User: How does a binder grip a patch of helices and loops that mixes positive charges, negative charges and nonpolar groups?

Reply: It has to pair opposite charges and cover nonpolar surface without leaving buried polar groups unpartnered. All structures and binding changes here are a model's predictions, not observations.

User: The target is the acid stress chaperone HdeB from Nitrobacteraceae: MRMSKLIAAMLAASLLAWSQAAAEDKMVVDMSKMTCGELTKLGFQDFAGVTMWLSGYYNASVRNTTIDLYQFAQAAKTVKDFCATSPRATVMSAAERALGIKMPRARS

The starting binder is an antibody Fv, its heavy chain (HC) and light chain (LC) each numbered sequentially: VH: QVQLQESGPGLVKPSETLSLTCTVSGGSISSRSDLWTWIRQSPGKGLEWIGHIDDDGDTNYNPSLKSRLTISIDTSKTQFSLKLSSVTAADTAIYYCVRDKYPIGFDIWGQGTMVTVSS VL: DIQMTQSPSSLSASVGDRVTITCQASQDFKIKVNWYQQKPGKAPKLLIYDTSKLHTGVPSRFSGSGSGTDFTFTISSLQPEDIATYFCQHSGDDLSAFGGGTKVEIK

Predicted complex (target, then binder):
């Protein structure tokens, strides 16, 4: 095999790797569509991140800037328990039903 | 103390529409933890879940009834309703309106109303 | 489509007896089971929720247990006022299904 073909193959592999990285530089999630089935598959850190985001989203809508961390932990557990038995529900509807709160709605 | 009361005709002719209203008193109908539910009971089928509605008007229906079924809510009147079209003798039952409160379940029931489908 | 198979369909026991009713789900949807009491001419009344928790005001002689597909309701010492039909129920995946009921009578 000639040296020029080997160099061309290595350059093509490099361009493929660079193209793959560019295709992965963005991950967008619509939280209004996240399901309970998806939530219950998350590791602890991702679960905590999602539930804290939901807490912030709700509390901003009622202009609340304080948080009781024990009540937050219990609310997160309550949503997790609801989600274990309702995998097709959205996480936002789960929070509404399980906690008795109204999440801000995206209007369409 | 929350109370539920069914109202509507006790006799419906075959092929017509069964229409019932549940009036909620002694509490709010706008809690997000609650699903306002219809359940019926007959000797042949026992207790059968019909469907429910939340305070935003979102519904879930028993698949066996879905094509004939409409549940609606009027939060200003603290009422929710049931319409079941094209009824037959198989729809003869006692109809209950029920509160489904998370995480408890069906914790408050109306007294029930007998609906007979007969010529 | 979830089915709850409840057994027995009826039983007769003496005052003071231990009564056991079982309910089996057609699939393990990681469900919880509620238990209801219905006296003739009355609406059902919730006794047990979340498989094993007593609803407010329910006497401690009533209990529930189980997991997976197999659930049990127990009256530890049957009283005359416990004559009723008992139902199990589940509510997974936005659907609810009831067992066929167990009629409990006093000998």
């Amino acid at each position: 095999m000639r040296m020029s073909k080997l160099i061309a193959a290595m350059l093509a592999a490099s361009l493929l790797a660079w193209s793959q990285a560019a295709a992965e530089d963005k991950m967008v999630v619509d939280m209004s569509k996240m399901t309970c089935g998806e939530l219950t598959k998350l590791g602890f850190q991702d679960f905590a991140g999602v539930t804290m985001w939901l807490s912030g989203y709700y509390n901003a809508s009622v202009r609340n800037t304080t948080i009781d961390l024990y009540q937050f932990a219990q609310a997160a557990k309550t949503v997790k328990d609801f989600c274990a038995t309702s995998p097709r529900a959205t996480v936002m509807s789960a929070a509404e039903r399980a906690l008795g709160i109204k999440m801000p709605r995206a209007r369409s | 103390q929350v109370q539920l009361q069914e109202s509507g005709p006790g006799l419906v002719k075959p092929s017509e529409t069964l229409s019932l209203t549940c009036t909620v008193s002694g509490g709010s109908i706008s809690s997000r933890s609650d699903l306002w539910t219809w359940i019926r009971q007959s000797p042949g089928k026992g207790l059968e879940w019909i469907g429910h509605i939340d305070d935003d008007g979102d519904t879930n229906y028993n698949p066996s009834l879905k094509s004939r079924l409409t549940i609606s809510i009027d939060t200003s009147k603290t009422q929710f309703s049931l319409k079941l079209s094209s009824v037959t003798a198989a729809d003869t039952a006692i109809y209950y309106c029920v509160r489904d409160k998370y995480p408890i379940g069906f914790d408050i029931w109306g007294q029930g109303t007998m609906v007979t489908v007969s010529s | 489509d979830i089915q709850m198979t409840q057994s027995p369909s009826s039983l007769s026991a003496s005052v003071g007896d231990r009564v056991t009713i079982t309910c089996q789900a057609s699939q393990d949807f990681k469900i919880k089971v509620n238990w209801y009491q219905q006296k003739p001419g009355k609406a059902p009344k919730l006794l047990i929720y979340d498989t094993s928790k007593l609803h407010t005001g329910v006497p401690s002689r009533f209990s529930g247990s189980g997991s997976g597909t197999d659930f049990t309701f127990t009256i530890s010492s049957l009283q005359p006022e416990d004559i009723a039909t008992y139902f199990c129920q589940h509510s997974g995946d936005d659907l609810s299904a009831f067992g066929g009921g167990t009629k409990v009578e006093i000998k």

The first mutant combines HC L35N, LC K30R and LC D93M. L35 rests against target R97, while K30 and D93 graze target T85. Does predicted binding go down?

Reply: Yes, it goes down, and the model cannot place the mutant reliably. Losing leucine's nonpolar contact with the arginine may contribute. The starting design stays.

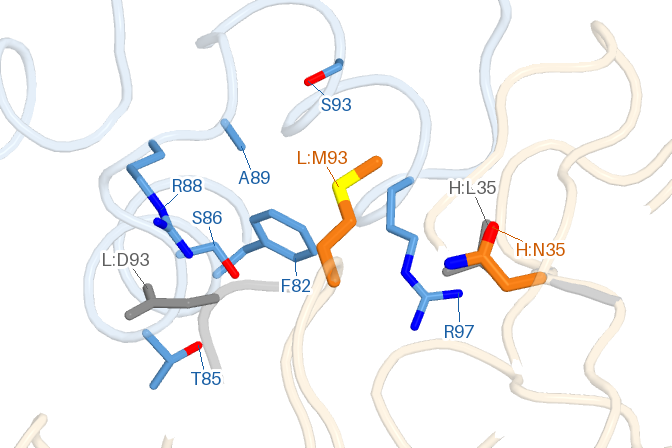
LC D93M and HC L35N near target T85, S86 and R97, with old side chains gray, new ones orange and target residues blue. Only one of the repeated predictions is pictured each time, with dashes for its possible hydrogen bonds; the text counts only contacts that most of the models share.

User: HC D100 forms a salt bridge with target R97, and HC Y102 packs against target F82, R97 and A98. Do D100R and Y102W leave binding better or worse?

Reply: Worse, by prediction, with no trustworthy pose. Arginine would face another positive charge, and tryptophan may not fit the tyrosine's space.

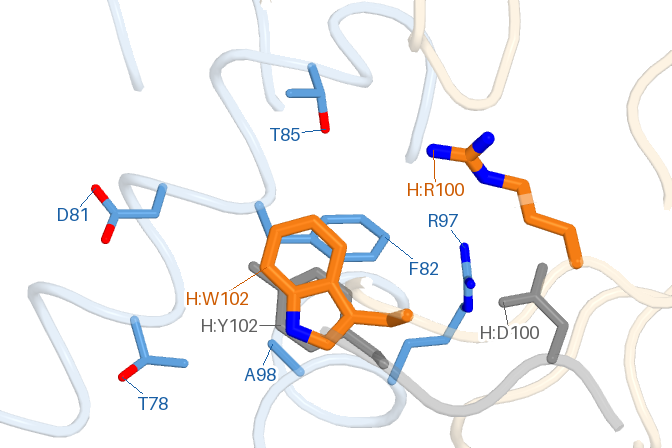
HC Y102W and D100R near target F82, R97 and A98.

User: Determine whether binding rises after HC K101D and LC K30G. K101 has no stable contact, and K30 brushes target T85.

Reply: No, predicted binding falls steeply and the pose is uncertain. The old contacts are too slight to explain this.

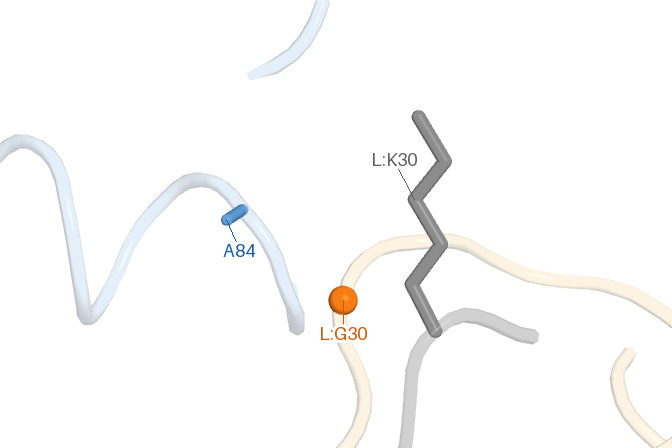
LC K30G near target A84.

User: Are HC R32Q and Y102D favourable? R32 pairs with target E96 and lies along G100 to K102, while Y102 covers target F82.

Reply: No, they are predicted to be very unfavourable, with no dependable pose. Plausibly, glutamine gives up the charge pair and aspartate puts a charge where a ring met nonpolar surface.

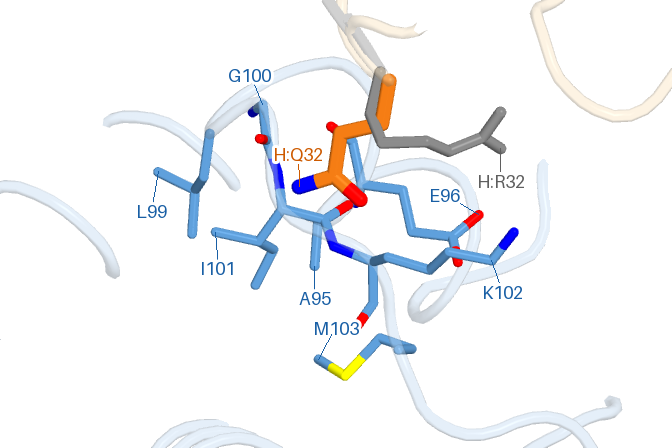
HC R32Q near target E96, G100, I101 and K102.

User: Evaluate HC L35Y with LC K30N, replacing the leucine on target R97 and the lysine skimming target T85.

Reply: Predicted affinity decreases, and the binder's placement is unclear. Tyrosine may be too bulky, though asparagine's share is unknown.

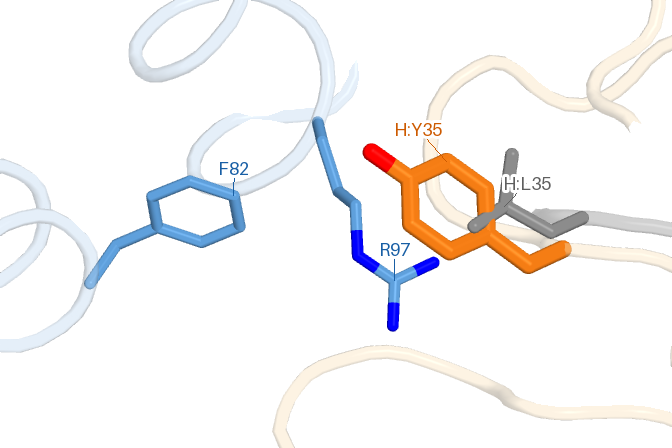
HC L35Y near target F82 and R97.

User: HC L35 and Y102 both lean on target R97. Does binding drop with L35P and Y102K?

Reply: Yes, sharply in the model, which finds no convincing pose. Proline could distort the loop, and lysine could repel the arginine.

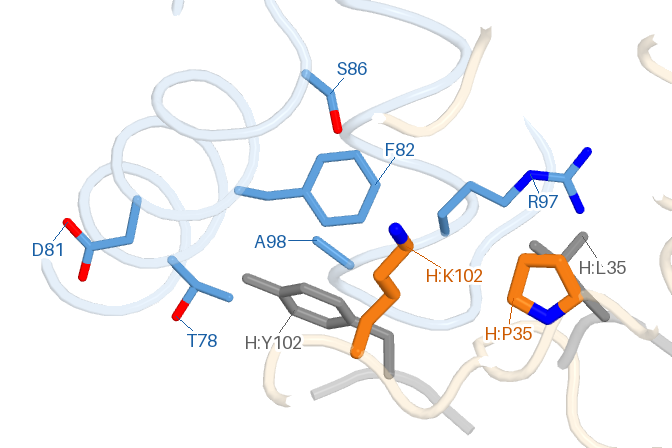
HC Y102K and L35P near target F82, R97 and A98.

User: Is binding better or worse with HC S31E, S33K and K101R? S33 hydrogen-bonds with target R97 and G100, and the others have no lasting contact.

Reply: Far better, as predicted, so this becomes the best design so far. K33 packs against target E96 and R97 and forms a salt bridge with E96, which HC R32 releases. E31 grazes target K102, R101 grazes target R97, and HC D55 gains a salt bridge with K102. Better charge matching is a likely reason, but no mutation is tested alone.

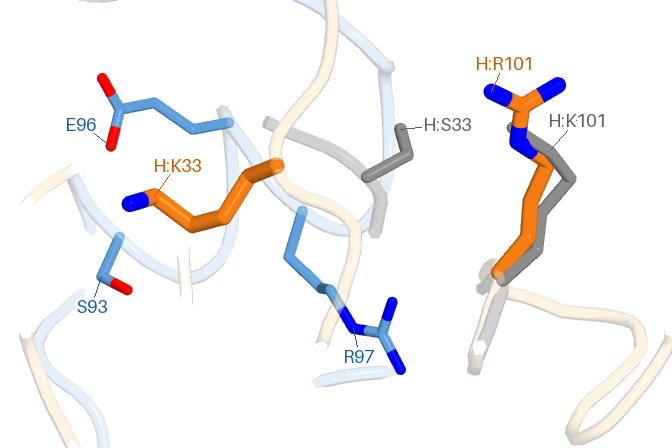
HC S33K and K101R near target S93, E96 and R97.

User: Does binding rise with HC K33Y, HC D58S and LC K30S? K33 pairs with target E96, D58 has no regular partner, and K30 brushes target T85.

Reply: No, computed binding falls heavily, without a reliable pose. Tyrosine cannot supply lysine's charge, which may account for part of the loss.

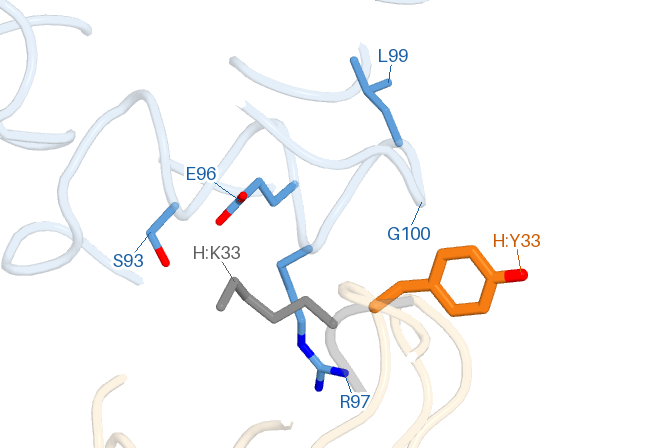
HC K33Y near target E96, R97 and G100.

User: HC E31 only grazes target K102, and LC G92 has no consistent contact. Are E31S and G92S favourable?

Reply: No, the prediction is unfavourable. S92 hydrogen-bonds to the backbone of target T85, but HC K33 loses its packing and yields target E96 to HC R32. E31 may therefore help arrange its loop, although both mutations could matter.

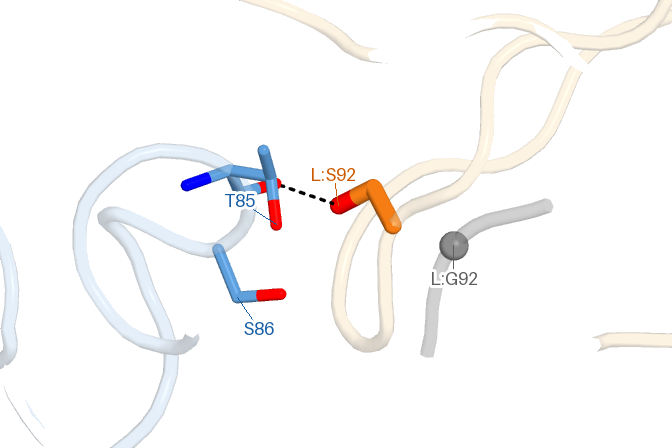
LC G92S near target T85 and S86.

User: Evaluate HC L35F, D56I and D100T. L35 and D100 contact target R97, and D56 pairs with target R105.

Reply: Predicted affinity decreases greatly, and no clear pose emerges. Stripping away the acids probably leaves both arginines short of partners.

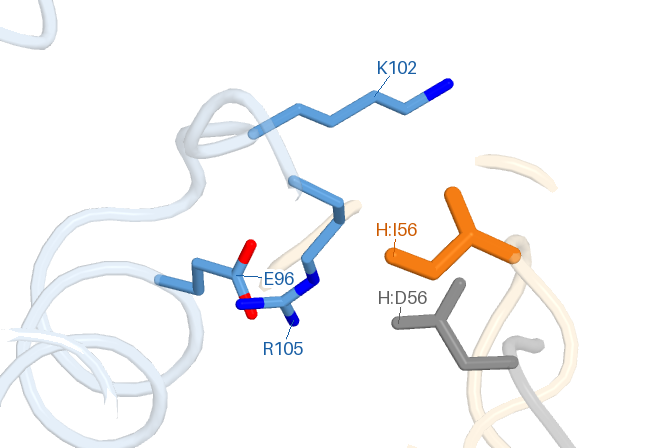
HC D56I near target E96, K102 and R105.

User: Does binding go down with LC K30S and G92Y? K30 skims target T85, and G92 holds no steady contact.

Reply: No, it is predicted to go up, making this the best design so far. Y92 packs against target T85, which S30 still grazes. LC D93 leaves target F82 and R97 to hydrogen-bond with T85, backbone to backbone, and pack against P87. HC S30 gains a backbone hydrogen bond to target K102. The ring probably helps by covering surface that glycine cannot reach.

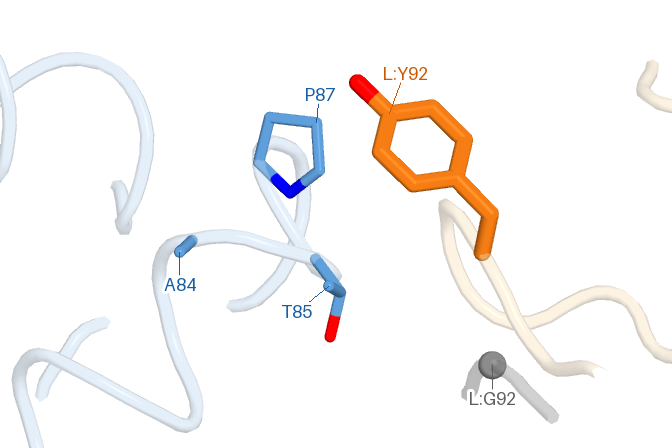
LC G92Y near target A84, T85 and P87.

User: HC S30 bonds to target K102, HC R32 rests on target G100, and HC D56 pairs with target R105. Is binding better or worse with S30I, R32I and D56E?

Reply: Much worse in the prediction, with the pose in doubt. Branched isoleucines may disturb the loop, and glutamate's extra length may misplace the charge.

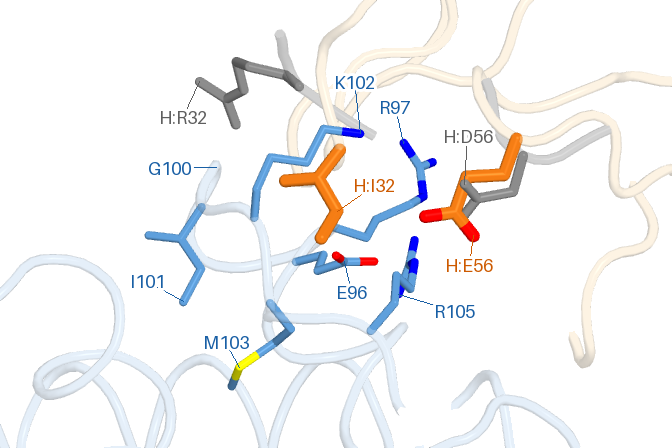
HC R32I and D56E near target E96, G100, K102 and R105.

User: Determine whether binding rises with HC D100N and Y102R, replacing the acid and the ring that meet target R97.

Reply: No, modelled binding plunges and the binder has no secure placement. Removing a negative charge while adding a positive one likely makes this region inhospitable to the arginine.

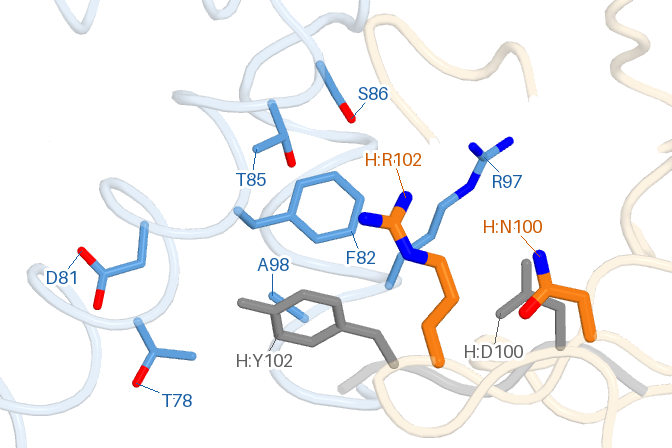
HC Y102R and D100N near target F82, R97 and A98.

User: Are HC L35E and D100E favourable? L35 packs against target R97, and D100 holds it through a salt bridge and a backbone hydrogen bond.

Reply: No, they are computed to be strongly unfavourable. E35 and LC D94 both form salt bridges with R97, but E100 hardly reaches it, and HC K33 loses contact with target S93. Extra negative charge apparently cannot replace the precise fit of leucine and aspartate.

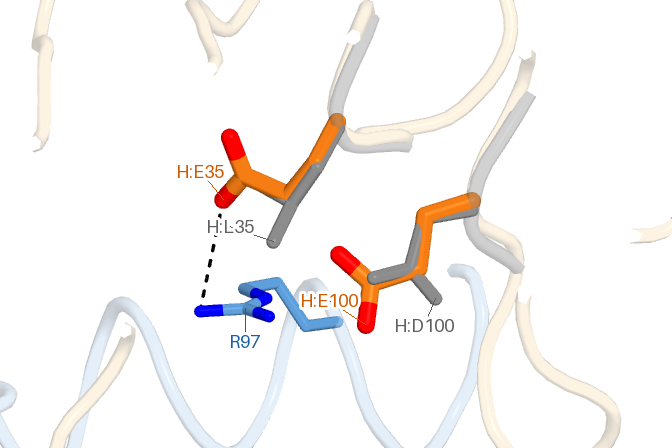
HC L35E and D100E near target R97.

User: Evaluate HC D56Y, HC Y102L and LC D93V. D56 pairs with target R105, Y102 covers target F82, and D93 now pairs with target R88.

Reply: Expected affinity decreases severely, with no credible pose. Lost charge pairs and the missing aromatic ring could all contribute.

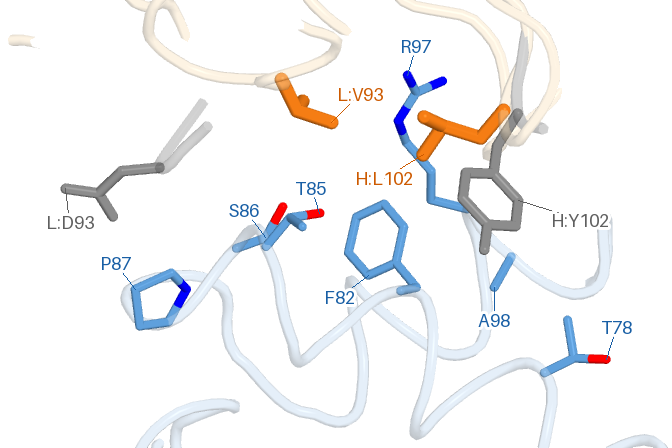
LC D93V and HC Y102L near target F82, T85, P87 and R97.

User: Does binding go down with HC L35F, LC Y92W and LC D93S? These positions contact target R97, T85 and R88, respectively.

Reply: Yes, the model has it going down. F35 still packs against R97, and W92 covers target T85 and P87. S93 keeps the backbone bond to T85 but loses the R88 salt bridge, a plausible cost.

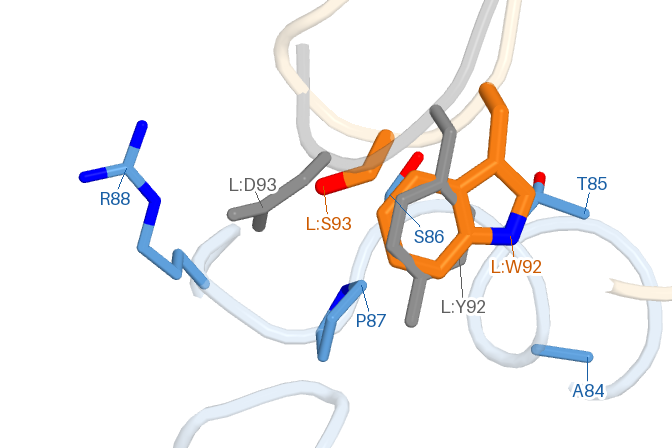
LC D93S and Y92W near target T85, P87 and R88.

User: Neither HC I104 nor LC S96 touches the target steadily. Do I104W and S96T leave binding better or worse?

Reply: Better, in the prediction, and this becomes the best design so far. Neither new residue makes a stable contact, but LC D93 gains packing against target S86 and a hydrogen bond to the R88 backbone. The effect may be indirect, through support of the binding loops.

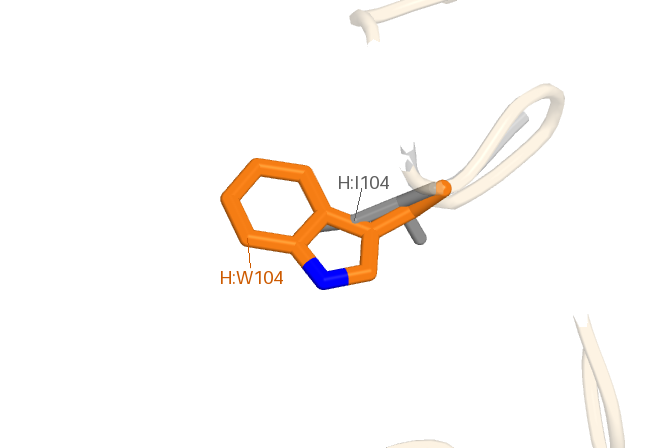
HC I104W, with no target residue close enough to be drawn.

User: Does binding rise with HC L35F, HC R101K and LC D93Y? L35 packs against target R97, R101 grazes it, and D93 grips target T85 to R88.

Reply: No, predicted binding falls a long way. F35 stays on R97, while K101 loses touch. Y93 keeps backbone bonds but lacks the R88 salt bridge. HC K33 also gives up target E96 to HC R32, and HC S30 loses its bond to target K102. The disrupted charge pairing may explain the fall.

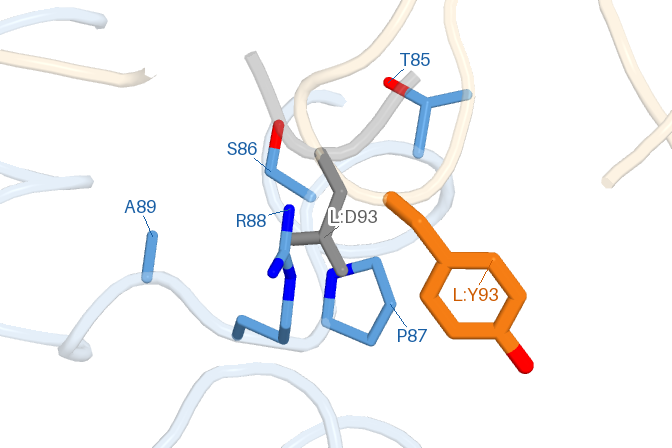
LC D93Y near target T85, P87 and R88.

User: Which design is best overall?

Reply: The one carrying HC S31E, S33K, K101R and I104W with LC K30S, G92Y and S96T. It has a confident modelled interface and is predicted to bind far better than the start.

Its sequence is: VH: QVQLQESGPGLVKPSETLSLTCTVSGGSISERKDLWTWIRQSPGKGLEWIGHIDDDGDTNYNPSLKSRLTISIDTSKTQFSLKLSSVTAADTAIYYCVRDRYPWGFDIWGQGTMVTVSS VL: DIQMTQSPSSLSASVGDRVTITCQASQDFSIKVNWYQQKPGKAPKLLIYDTSKLHTGVPSRFSGSGSGTDFTFTISSLQPEDIATYFCQHSYDDLTAFGGGTKVEIK

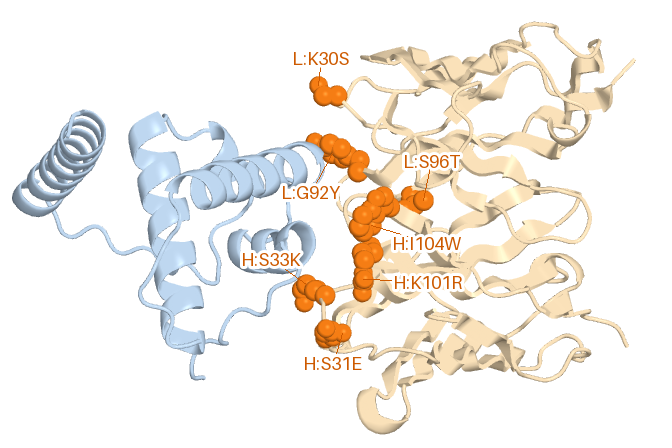
The final complex, with the target pale blue, the binder pale orange and side chains that differ from the start as orange spheres.

User: What does this target want from a binder?

Reply: The predictions favor surrounding target R97 with a short acid at HC 100, leucine at HC 35 and tyrosine at HC 102, whose ring also covers target F82 and A98. Nearby, they favor lysine at HC 33 for target E96, and aspartates at HC 55 and 56 for target K102 and R105. The target's T85 to R88 stretch suits an aromatic ring at LC 92 and aspartate at LC 93. HC E31, R101 and W104 and LC T96 may help indirectly.

The predictions argue against removing or lengthening those acids, placing positive charge at HC 100 or 102, or replacing HC L35 or Y102. Because every mutant combines mutations, these preferences for individual positions remain inferences.